Scientist: Which surface of the target does this minibinder cover? The target is a DUF2383 domain-containing protein from Sphingobacteriaceae, possibly just one domain of it.

Target sequence: METSYQENYKKQLQRLESAVVKSQKKYIKASEQIESEEFRNLFHKYSDQRTTIINELNEAIRHLGGVSENRTEPEPGIHTSPGTKADIKKDQTVLETLRGSEQETLDVYDEVLQGSILEDFNLKTLLMSHRLTINEAYTDLDKRYFDLFKLSQPY

Starting binder: YARLIKRALLPVIRLAGRQFGIPEATVQRLLDAVRATEPGDEPAHRVIYDMLERAVPEALRAQ

Folding the sequences together gives this model.
């Protein structure tokens, strides 16, 4: 029973790690596509936060007796497109994509936190720290998307 | 691991405080309480977490 319990927790943590790795890579990709220097720096900040979350998930998986299989080293941008002038509509599209990706990640955290892992106070605490961090990024992206929308108004 | 969990309480308190509008004085007291605990002191950490949840404004709980 306890061994089966720990295996379920490990599988859920690995599922979360996969989602956060995907998110981290999307922030790196977006930083290569975005024209705004402000947004590029923001996406690097959020990518760094995802790396920290991934490391913390790996530590929790190790504590449950697992192997850290999904740890991703930061992938440097190998082919960056030449920068073009800032394009509000292009940047809006990048922000919308990232907002959607963060919503997907939040949905995975919510599903896991509604399960039996909630009964483990330590894991609940750790996962809530991640969820709150990701939600703050989601809210920030939503606000910045809305702000760009206002700037895109012709008159 | 025990150190990781103690450290994780800090962002839980800070970010929940910001996202749920908990007064800064309350947030600071809870942060100080966490810092005074030993790693792995789950009973103390549970009390602090419960205090954080009780500090969420009632308007937000009514959602």
């Amino acid at each position: 029973m306890e061994t089966s319990y720990q295996e379920n927790y490990k599988k859920q943590l690995q599922r979360l790690e996969s989602a956060v790795v995907k998110s981290q890579k999307k922030y790196i990709k977006a930083s290569e596509q975005i024209e705004s220097e402000e947004f590029r720096n923001l996406f690097h900040k959020y990518s760094d936060q995802r790396t920290t979350i991934i490391n913390e998930l790996n530590e929790a998986i190790r504590h449950l007796g697992g192997v850290s299989e999904n740890r991703t080293e930061p992938e440097p941008g190998i082919h960056t497109s030449p920068g073009t002038k800032a394009d509000i509509k292009k940047d809006q599209t990048v922000l919308e994509t990232l907002r959607g990706s963060e919503q997907e990640t939040l949905d995975v955290y919510d599903e896991v936190l509604q399960g039996s892992i909630l009964e483990d106070f330590n894991l609940k605490t750790l996962l809530m720290s991640h969820r709150l961090t990701i939600n703050e990024a989601y809210t920030d992206l939503d606000k910045r998307y809305f702000d760009l929308f206002k700037l895109s108004q012709p008159y | 691991y025990a150190r990781l969990i103690k450290r994780a309480l800090l962002p839980v308190i800070r970010l929940a405080g910001r996202q749920f509008g908990i007064p800064e004085a309350t947030v600071q007291r809870l942060l100080d309480a966490v810092r005074a605990t030993e790693p792995g002191d789950e009973p103390a950490h549970r009390v602090i977490y419960d205090m954080l949840e009780r500090a969420v404004p009632e308007a937000l709980r009514a959602q």

Colleague: It covers a helical surface made of two stretches, Glu56 to His63 and Phe121 to Glu136. The binder's first helix runs along the second stretch, its N-terminal end reaches the first, and its third helix sits over target Phe121. All structures and binding effects here are predictions from computer-modelled interfaces, not measurements.

Scientist: Each candidate is compared with the best design so far, the incumbent. Would you class the binder substitution Tyr1Met as enhancing, reducing or neutral for predicted affinity?

Colleague: Enhancing, so it becomes the incumbent. In the N-terminal loop, Tyr1 lies against target Ala60, His63 and Asn122, and its backbone hydrogen-bonds to Glu59. Methionine keeps all but the Asn122 contact. Elsewhere, binder Ile5 reaches target Thr125, and binder Glu53 loses its salt bridge to target Lys124. A flexible side chain may fit better than a rigid ring, though the contacts don't settle it.

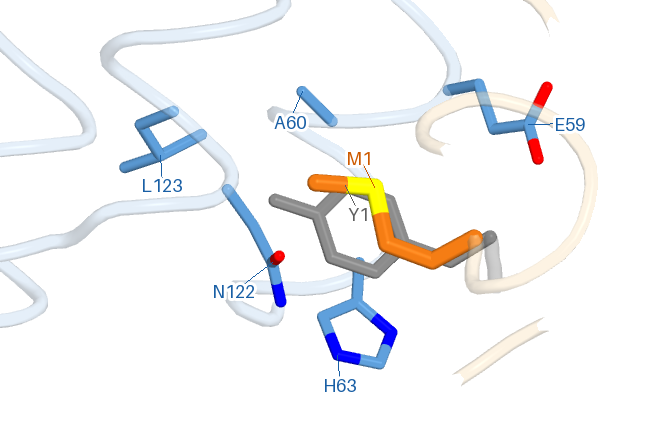
Tyr1Met near target Glu59, Ala60, His63 and Asn122, with the old side chain gray, the new one orange and target residues blue. Throughout, dashed lines are the polar contacts of just the one model drawn; some don't hold up in repeat predictions, and the text doesn't count them.

Scientist: Does Val12Leu weaken predicted binding?

Colleague: No, it is essentially unchanged, and Val12 stays. Either side chain sits in the first helix against target Met128, Ser129 and Leu132. Binder Gln19 adds packing against Leu132, but the extra bulk brings no clear benefit.

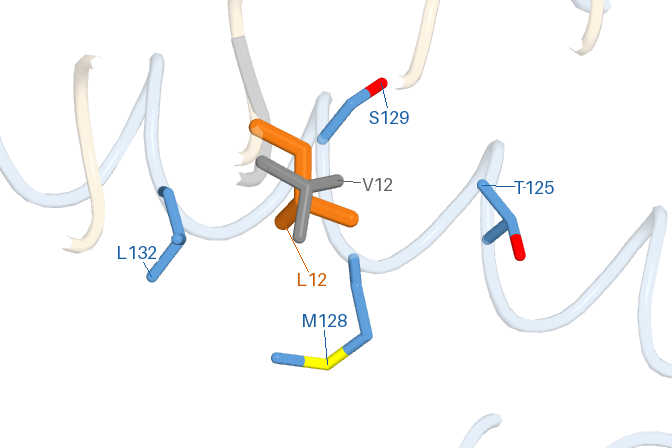
Val12Leu beside target Met128, Ser129 and Leu132.

Scientist: Relative to the incumbent, is His45Trp predicted to bind more tightly or more loosely?

Colleague: Far more loosely. His45, in the third helix, rests against target Phe121, while the tryptophan candidate has no reliable placement on the target. The larger ring may not fit, though that is only an inference.

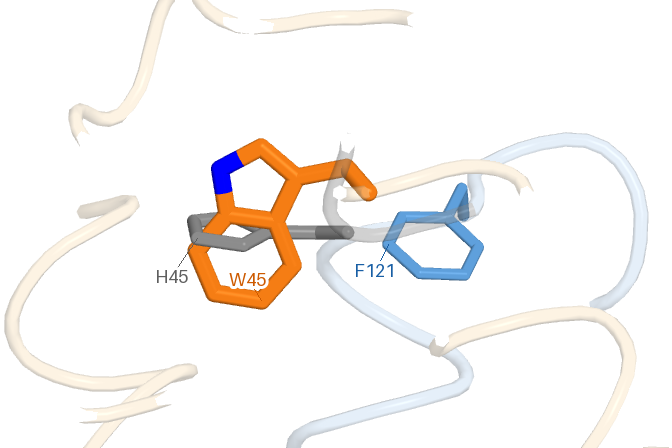
His45Trp laid onto the earlier design's pose, beside target Phe121.

Scientist: How would you classify Leu9Gln?

Colleague: As strongly affinity-reducing in the prediction. Leu9, in the first helix, meets target Thr125, and with glutamine the binding arrangement becomes uncertain. A polar amide may be costly where a nonpolar side chain supports the interface or the binder's own fold.

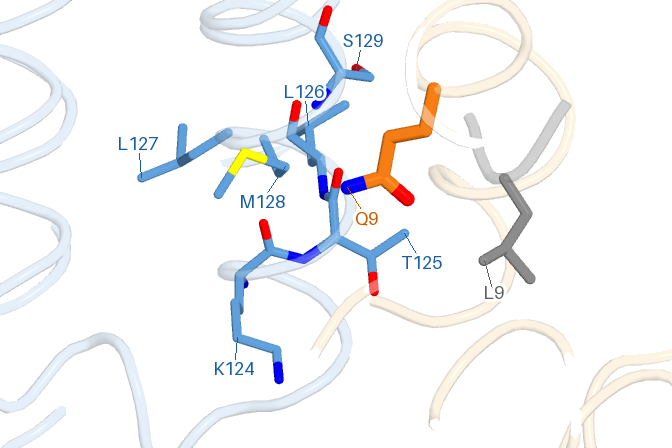
Leu9Gln laid onto the earlier design's pose, near target Thr125 and the surrounding residues from Lys124 to Ser129.

Scientist: Is Ala8Asn expected to make a weaker binder?

Colleague: Yes, much weaker. Ala8 sets its methyl group against target Leu126, and the asparagine candidate finds no dependable pose. Asparagine is larger, polar and less comfortable in a helix, and any of those could disturb a close approach to the target.

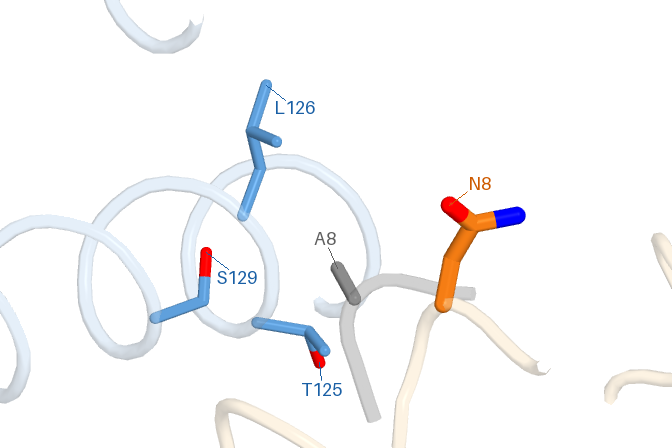
Ala8Asn laid onto the earlier design's pose, beside target Thr125, Leu126 and Ser129.

Scientist: Is Glu42Asp tighter or looser than the incumbent?

Colleague: Far looser, as modelled. Glu42, in the third helix, leans on target Phe121, but with aspartate the complex cannot be placed with confidence. The charge is the same, so perhaps holding it nearer the backbone is unfavorable. The contacts don't establish a cause.

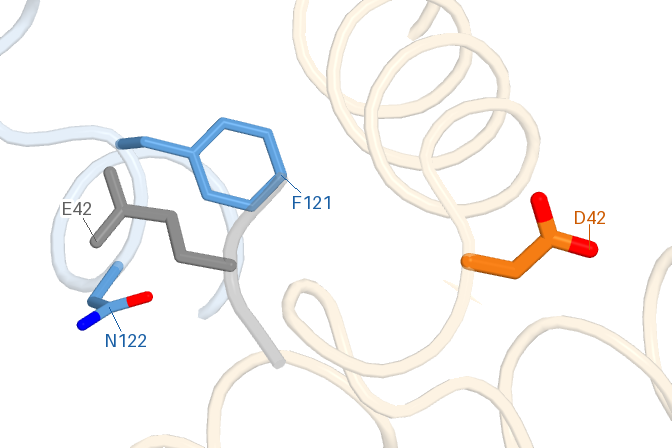
Glu42Asp laid onto the earlier design's pose, near target Phe121 and Asn122.

Scientist: Where does Pro11Arg fall: enhancing, reducing or neutral?

Colleague: It enhances predicted affinity and joins Met1 in the new incumbent. Pro11 only grazes target Ser129. Arginine packs against that serine, hydrogen-bonds to it and forms a salt bridge with target Glu56. Target Thr125 also trades its contact with binder Ile5 for one with Ala8. The new contacts may help, but so may removing proline, which lacks a backbone NH and tends to distort a helix.

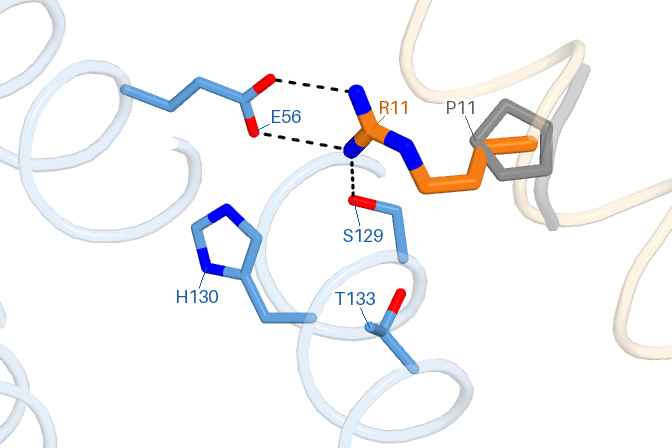
Pro11Arg among target Glu56, Ser129, His130 and Thr133.

Scientist: Does Gln63His weaken binding?

Colleague: No, predicted binding is about the same, and the incumbent stands. This is the binder's C-terminal residue, in a loop, and neither side chain makes lasting contact with the target.

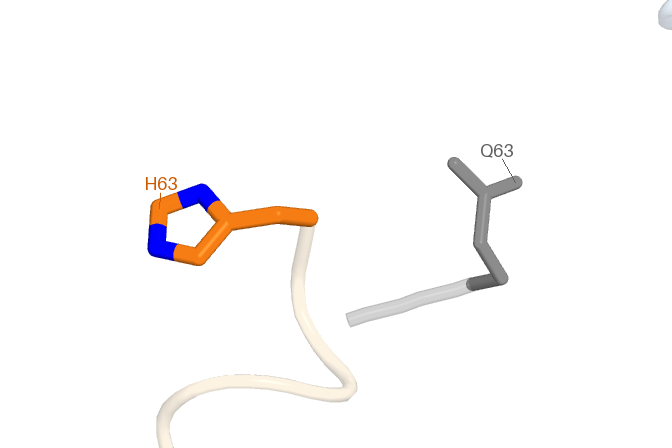
Gln63His, with the old binder laid onto the new pose and no target residue close enough to draw.

Scientist: Would Leu9Phe bind more tightly or more loosely?

Colleague: Neither; its predicted affinity roughly matches the incumbent's, so Leu9 stays. Phenylalanine keeps the contact with target Thr125, although binder Ala8 loses its own. Set beside the glutamine result, this suggests that nonpolar character matters more here than exact shape.

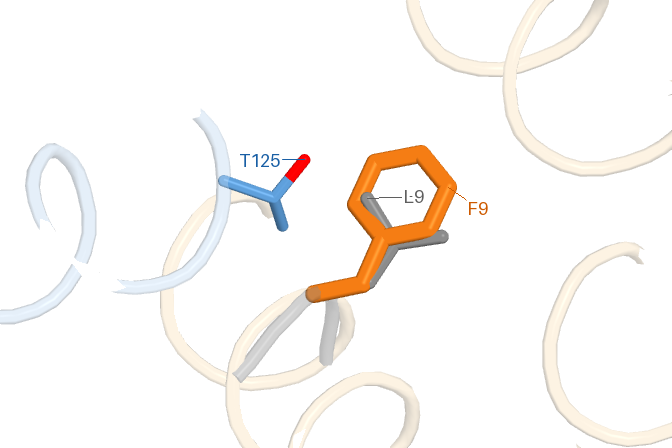
Leu9Phe against target Thr125.

Scientist: What class does Arg11Gln belong in?

Colleague: Neutral, by prediction, and Arg11 is retained. Glutamine gives up the salt bridge to target Glu56 and the hydrogen bond to Ser129, which it now just brushes. Those interactions therefore look dispensable, and the earlier gain may owe more to replacing proline.

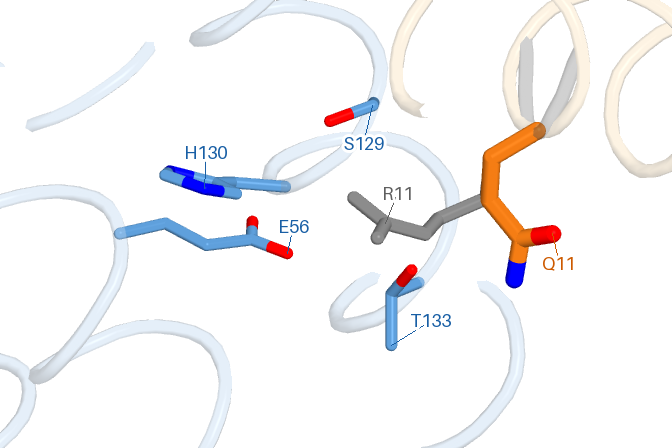
Arg11Gln near target Glu56, Ser129, His130 and Thr133.

Scientist: Is Glu42Ser predicted to be a weaker binder?

Colleague: No, it is about level, and it isn't carried forward. Serine only skims target Phe121 and Asn122, while binder Glu53 regains its salt bridge to target Lys124. Neither a negative charge nor firm packing seems necessary at this position.

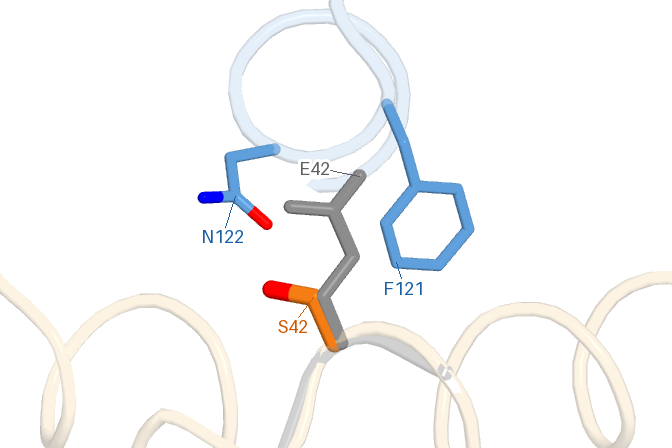
Glu42Ser beside target Phe121 and Asn122.

Scientist: And is Glu42Arg tighter or looser than the incumbent?

Colleague: Neither, in the model, so the incumbent holds. Arginine trades glutamate's packing against target Phe121 for glancing contact with it and Asn122. Binder Ile5 reaches target Thr125, and the Glu53 bridge to target Lys124 returns. Even reversing the charge appears tolerable.

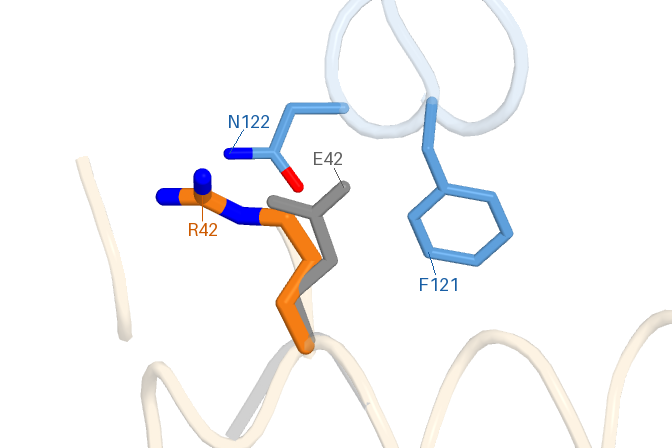
Glu42Arg beside target Phe121 and Asn122.

Scientist: How do you classify Glu42Gln?

Colleague: As neutral for predicted affinity, so Glu42 remains. Glutamine has a similar length and preserves the packing against target Phe121, with the same gains at binder Ile5 and Glu53. Aspartate is thus the exception, and shortness or charge alone cannot explain it. It is also the only one of these tried with Pro11 still present, which may matter.

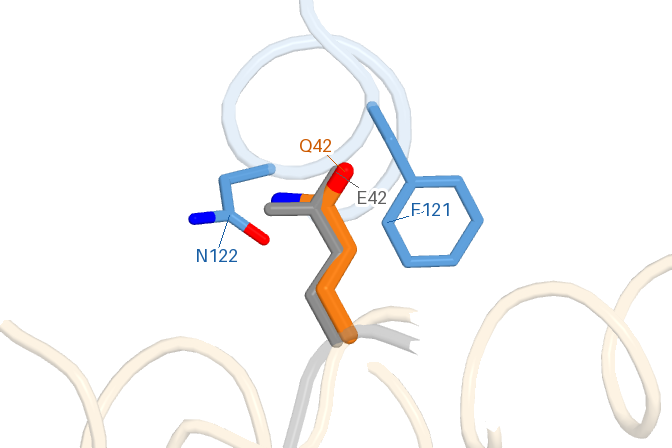
Glu42Gln beside target Phe121 and Asn122.

Scientist: Does Val12Asp weaken the interaction?

Colleague: No, computed binding is much the same, and valine is kept. Aspartate loses target Leu132 but still meets Met128 and Ser129, and hydrogen-bonds to the Ser129 backbone. Binder Ile5 gains contact with target Thr125, binder Gln19 with target Glu136, and the Glu53 bridge reappears. These may offset the usual cost of putting a charge beside nonpolar residues.

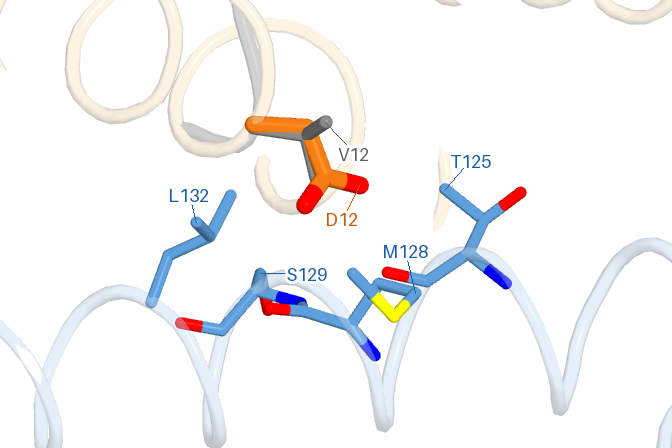
Val12Asp beside target Met128, Ser129 and Leu132.

Scientist: Compared with the incumbent, is Arg11Leu tighter or looser?

Colleague: Neither, as predicted, and arginine stays. Leucine lies against target Ser129 without the hydrogen bond or the Glu56 salt bridge, and binder Ile5 picks up target Thr125. Charged, polar and nonpolar side chains all fare alike here, which supports the inference that proline was the limitation.

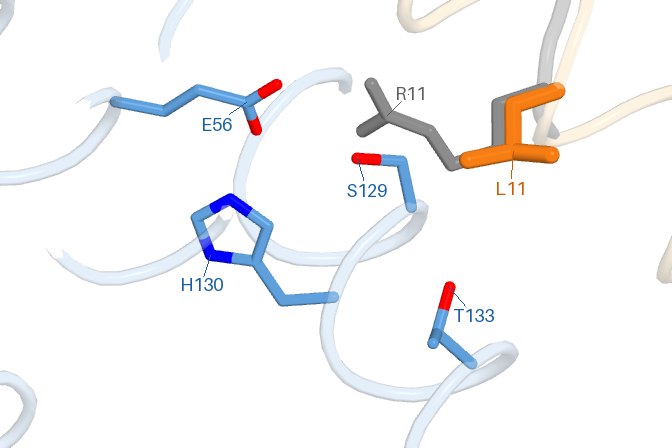
Arg11Leu near target Glu56, Ser129, His130 and Thr133.

Scientist: Is Arg46Phe enhancing, reducing or neutral?

Colleague: Predicted to be neutral, so it isn't adopted. Both side chains reach from the third helix to target Phe121, and the candidate also restores binder Glu53's bridge to target Lys124. Pairing aromatic rings offers no evident advantage over arginine's contact.

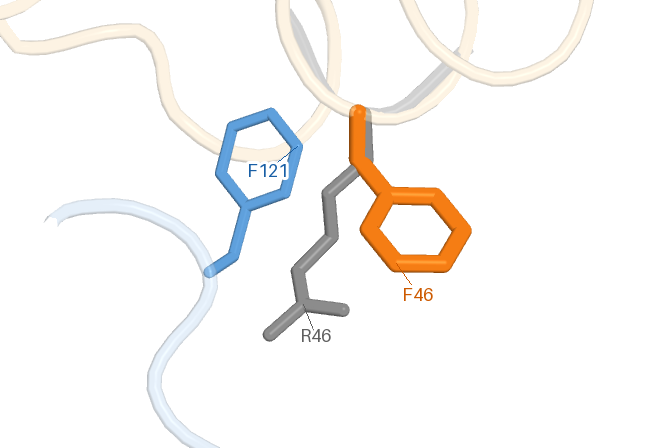
Arg46Phe against target Phe121.

Scientist: Should we expect weaker binding from Arg18Asn?

Colleague: No, modelled binding hardly moves, and Arg18 stays. In the first helix, arginine forms a salt bridge with target Glu136, which the shorter, uncharged asparagine scarcely reaches. The Glu53 bridge returns and might compensate, or a charge pair at the edge of the interface may contribute little because water competes for it.

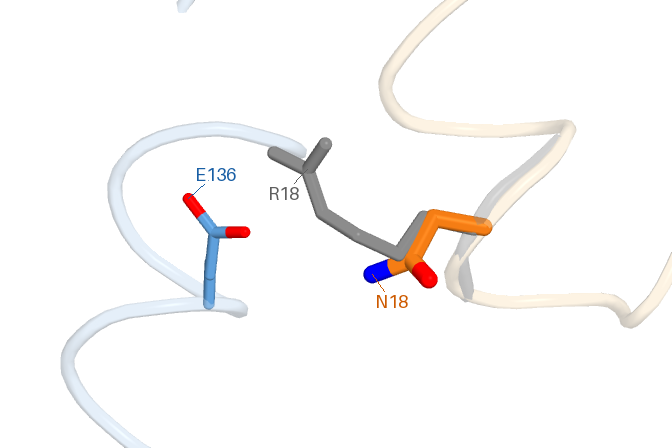
Arg18Asn near target Glu136.

Scientist: Does Gln19Glu come out tighter or looser?

Colleague: Neither; predicted affinity is comparable, and the incumbent is unchanged. Binder Gln19 hydrogen-bonds to target Asn135 and the backbone of Leu132. Glutamate keeps the Asn135 bond but loses the other, presumably because it lacks the amide donor. That bond doesn't appear essential.

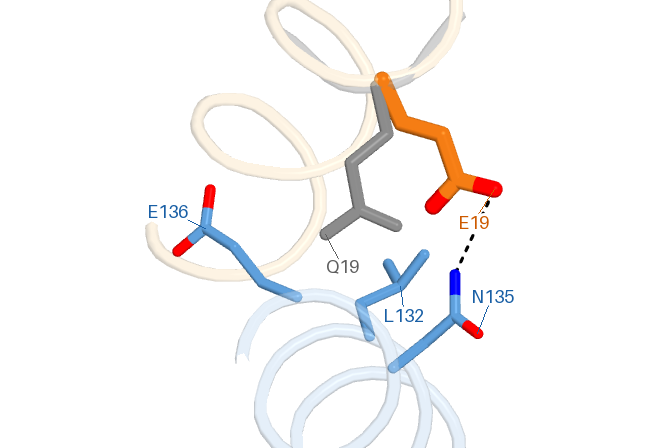
Gln19Glu near target Leu132, Asn135 and Glu136.

Scientist: How would you class Arg46Val?

Colleague: Neutral in the prediction, so Arg46 remains. Valine is much shorter and uncharged, yet it still rests against target Phe121. Together with the phenylalanine result, this suggests that quite different side chains can supply that contact.

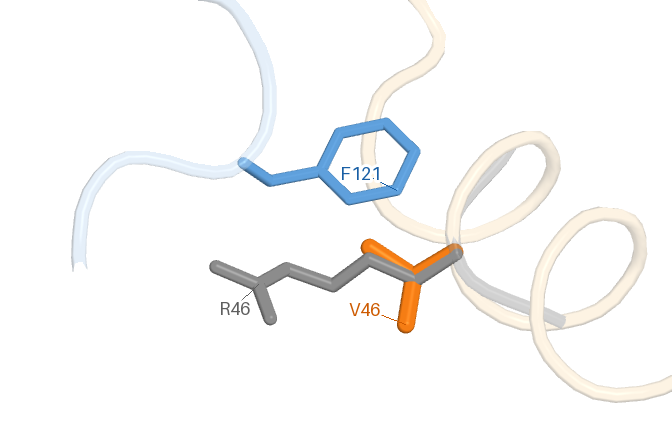
Arg46Val against target Phe121.

Scientist: Which design is best overall?

Colleague: The one carrying Tyr1Met and Pro11Arg. It is predicted to bind far better than the starting design, with a confidently modelled interface.

Final binder: MARLIKRALLRVIRLAGRQFGIPEATVQRLLDAVRATEPGDEPAHRVIYDMLERAVPEALRAQ

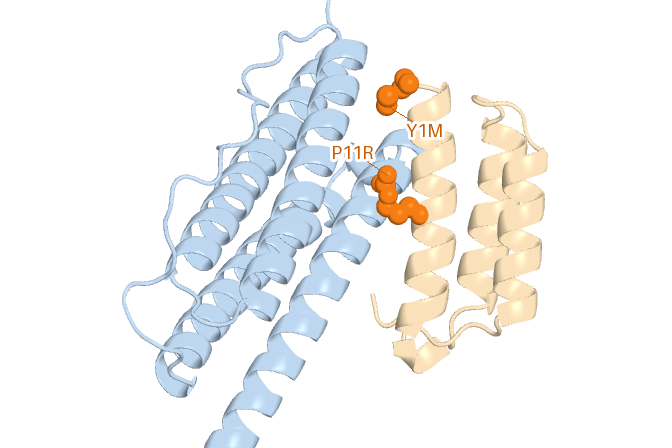
The final complex, with the target pale blue, the binder pale orange and the side chains changed by Tyr1Met and Pro11Arg as orange spheres.

Scientist: So what does this target want from a binder?

Colleague: The predictions favor a helix with a largely nonpolar face. Binder Leu4, Ile5, Ala8, Leu9, Val12 and Leu15 form a track from target Glu56 and Glu59, across Asn122, Thr125 and Leu126, to Leu132 and Thr133. Position 8 seems to suit a small residue and position 9 a hydrophobic one, while position 12 accepts leucine or even aspartate. Methionine is favored over tyrosine at position 1, and arginine, glutamine and leucine all serve at position 11.

In the third helix, binder Glu42, His45, Arg46 and Tyr49 gather around target Phe121. Positions 42 and 46 allow varied side chains, as the polar contacts at 18 and 19 also allow some change. Leu4, Ile5, Leu15 and Tyr49 are never varied, so their importance rests on modelled contacts alone. The predictions favor avoiding proline at 11, asparagine at 8, glutamine at 9, aspartate at 42 and tryptophan at 45, and preserving a snug fit over collecting extra salt bridges.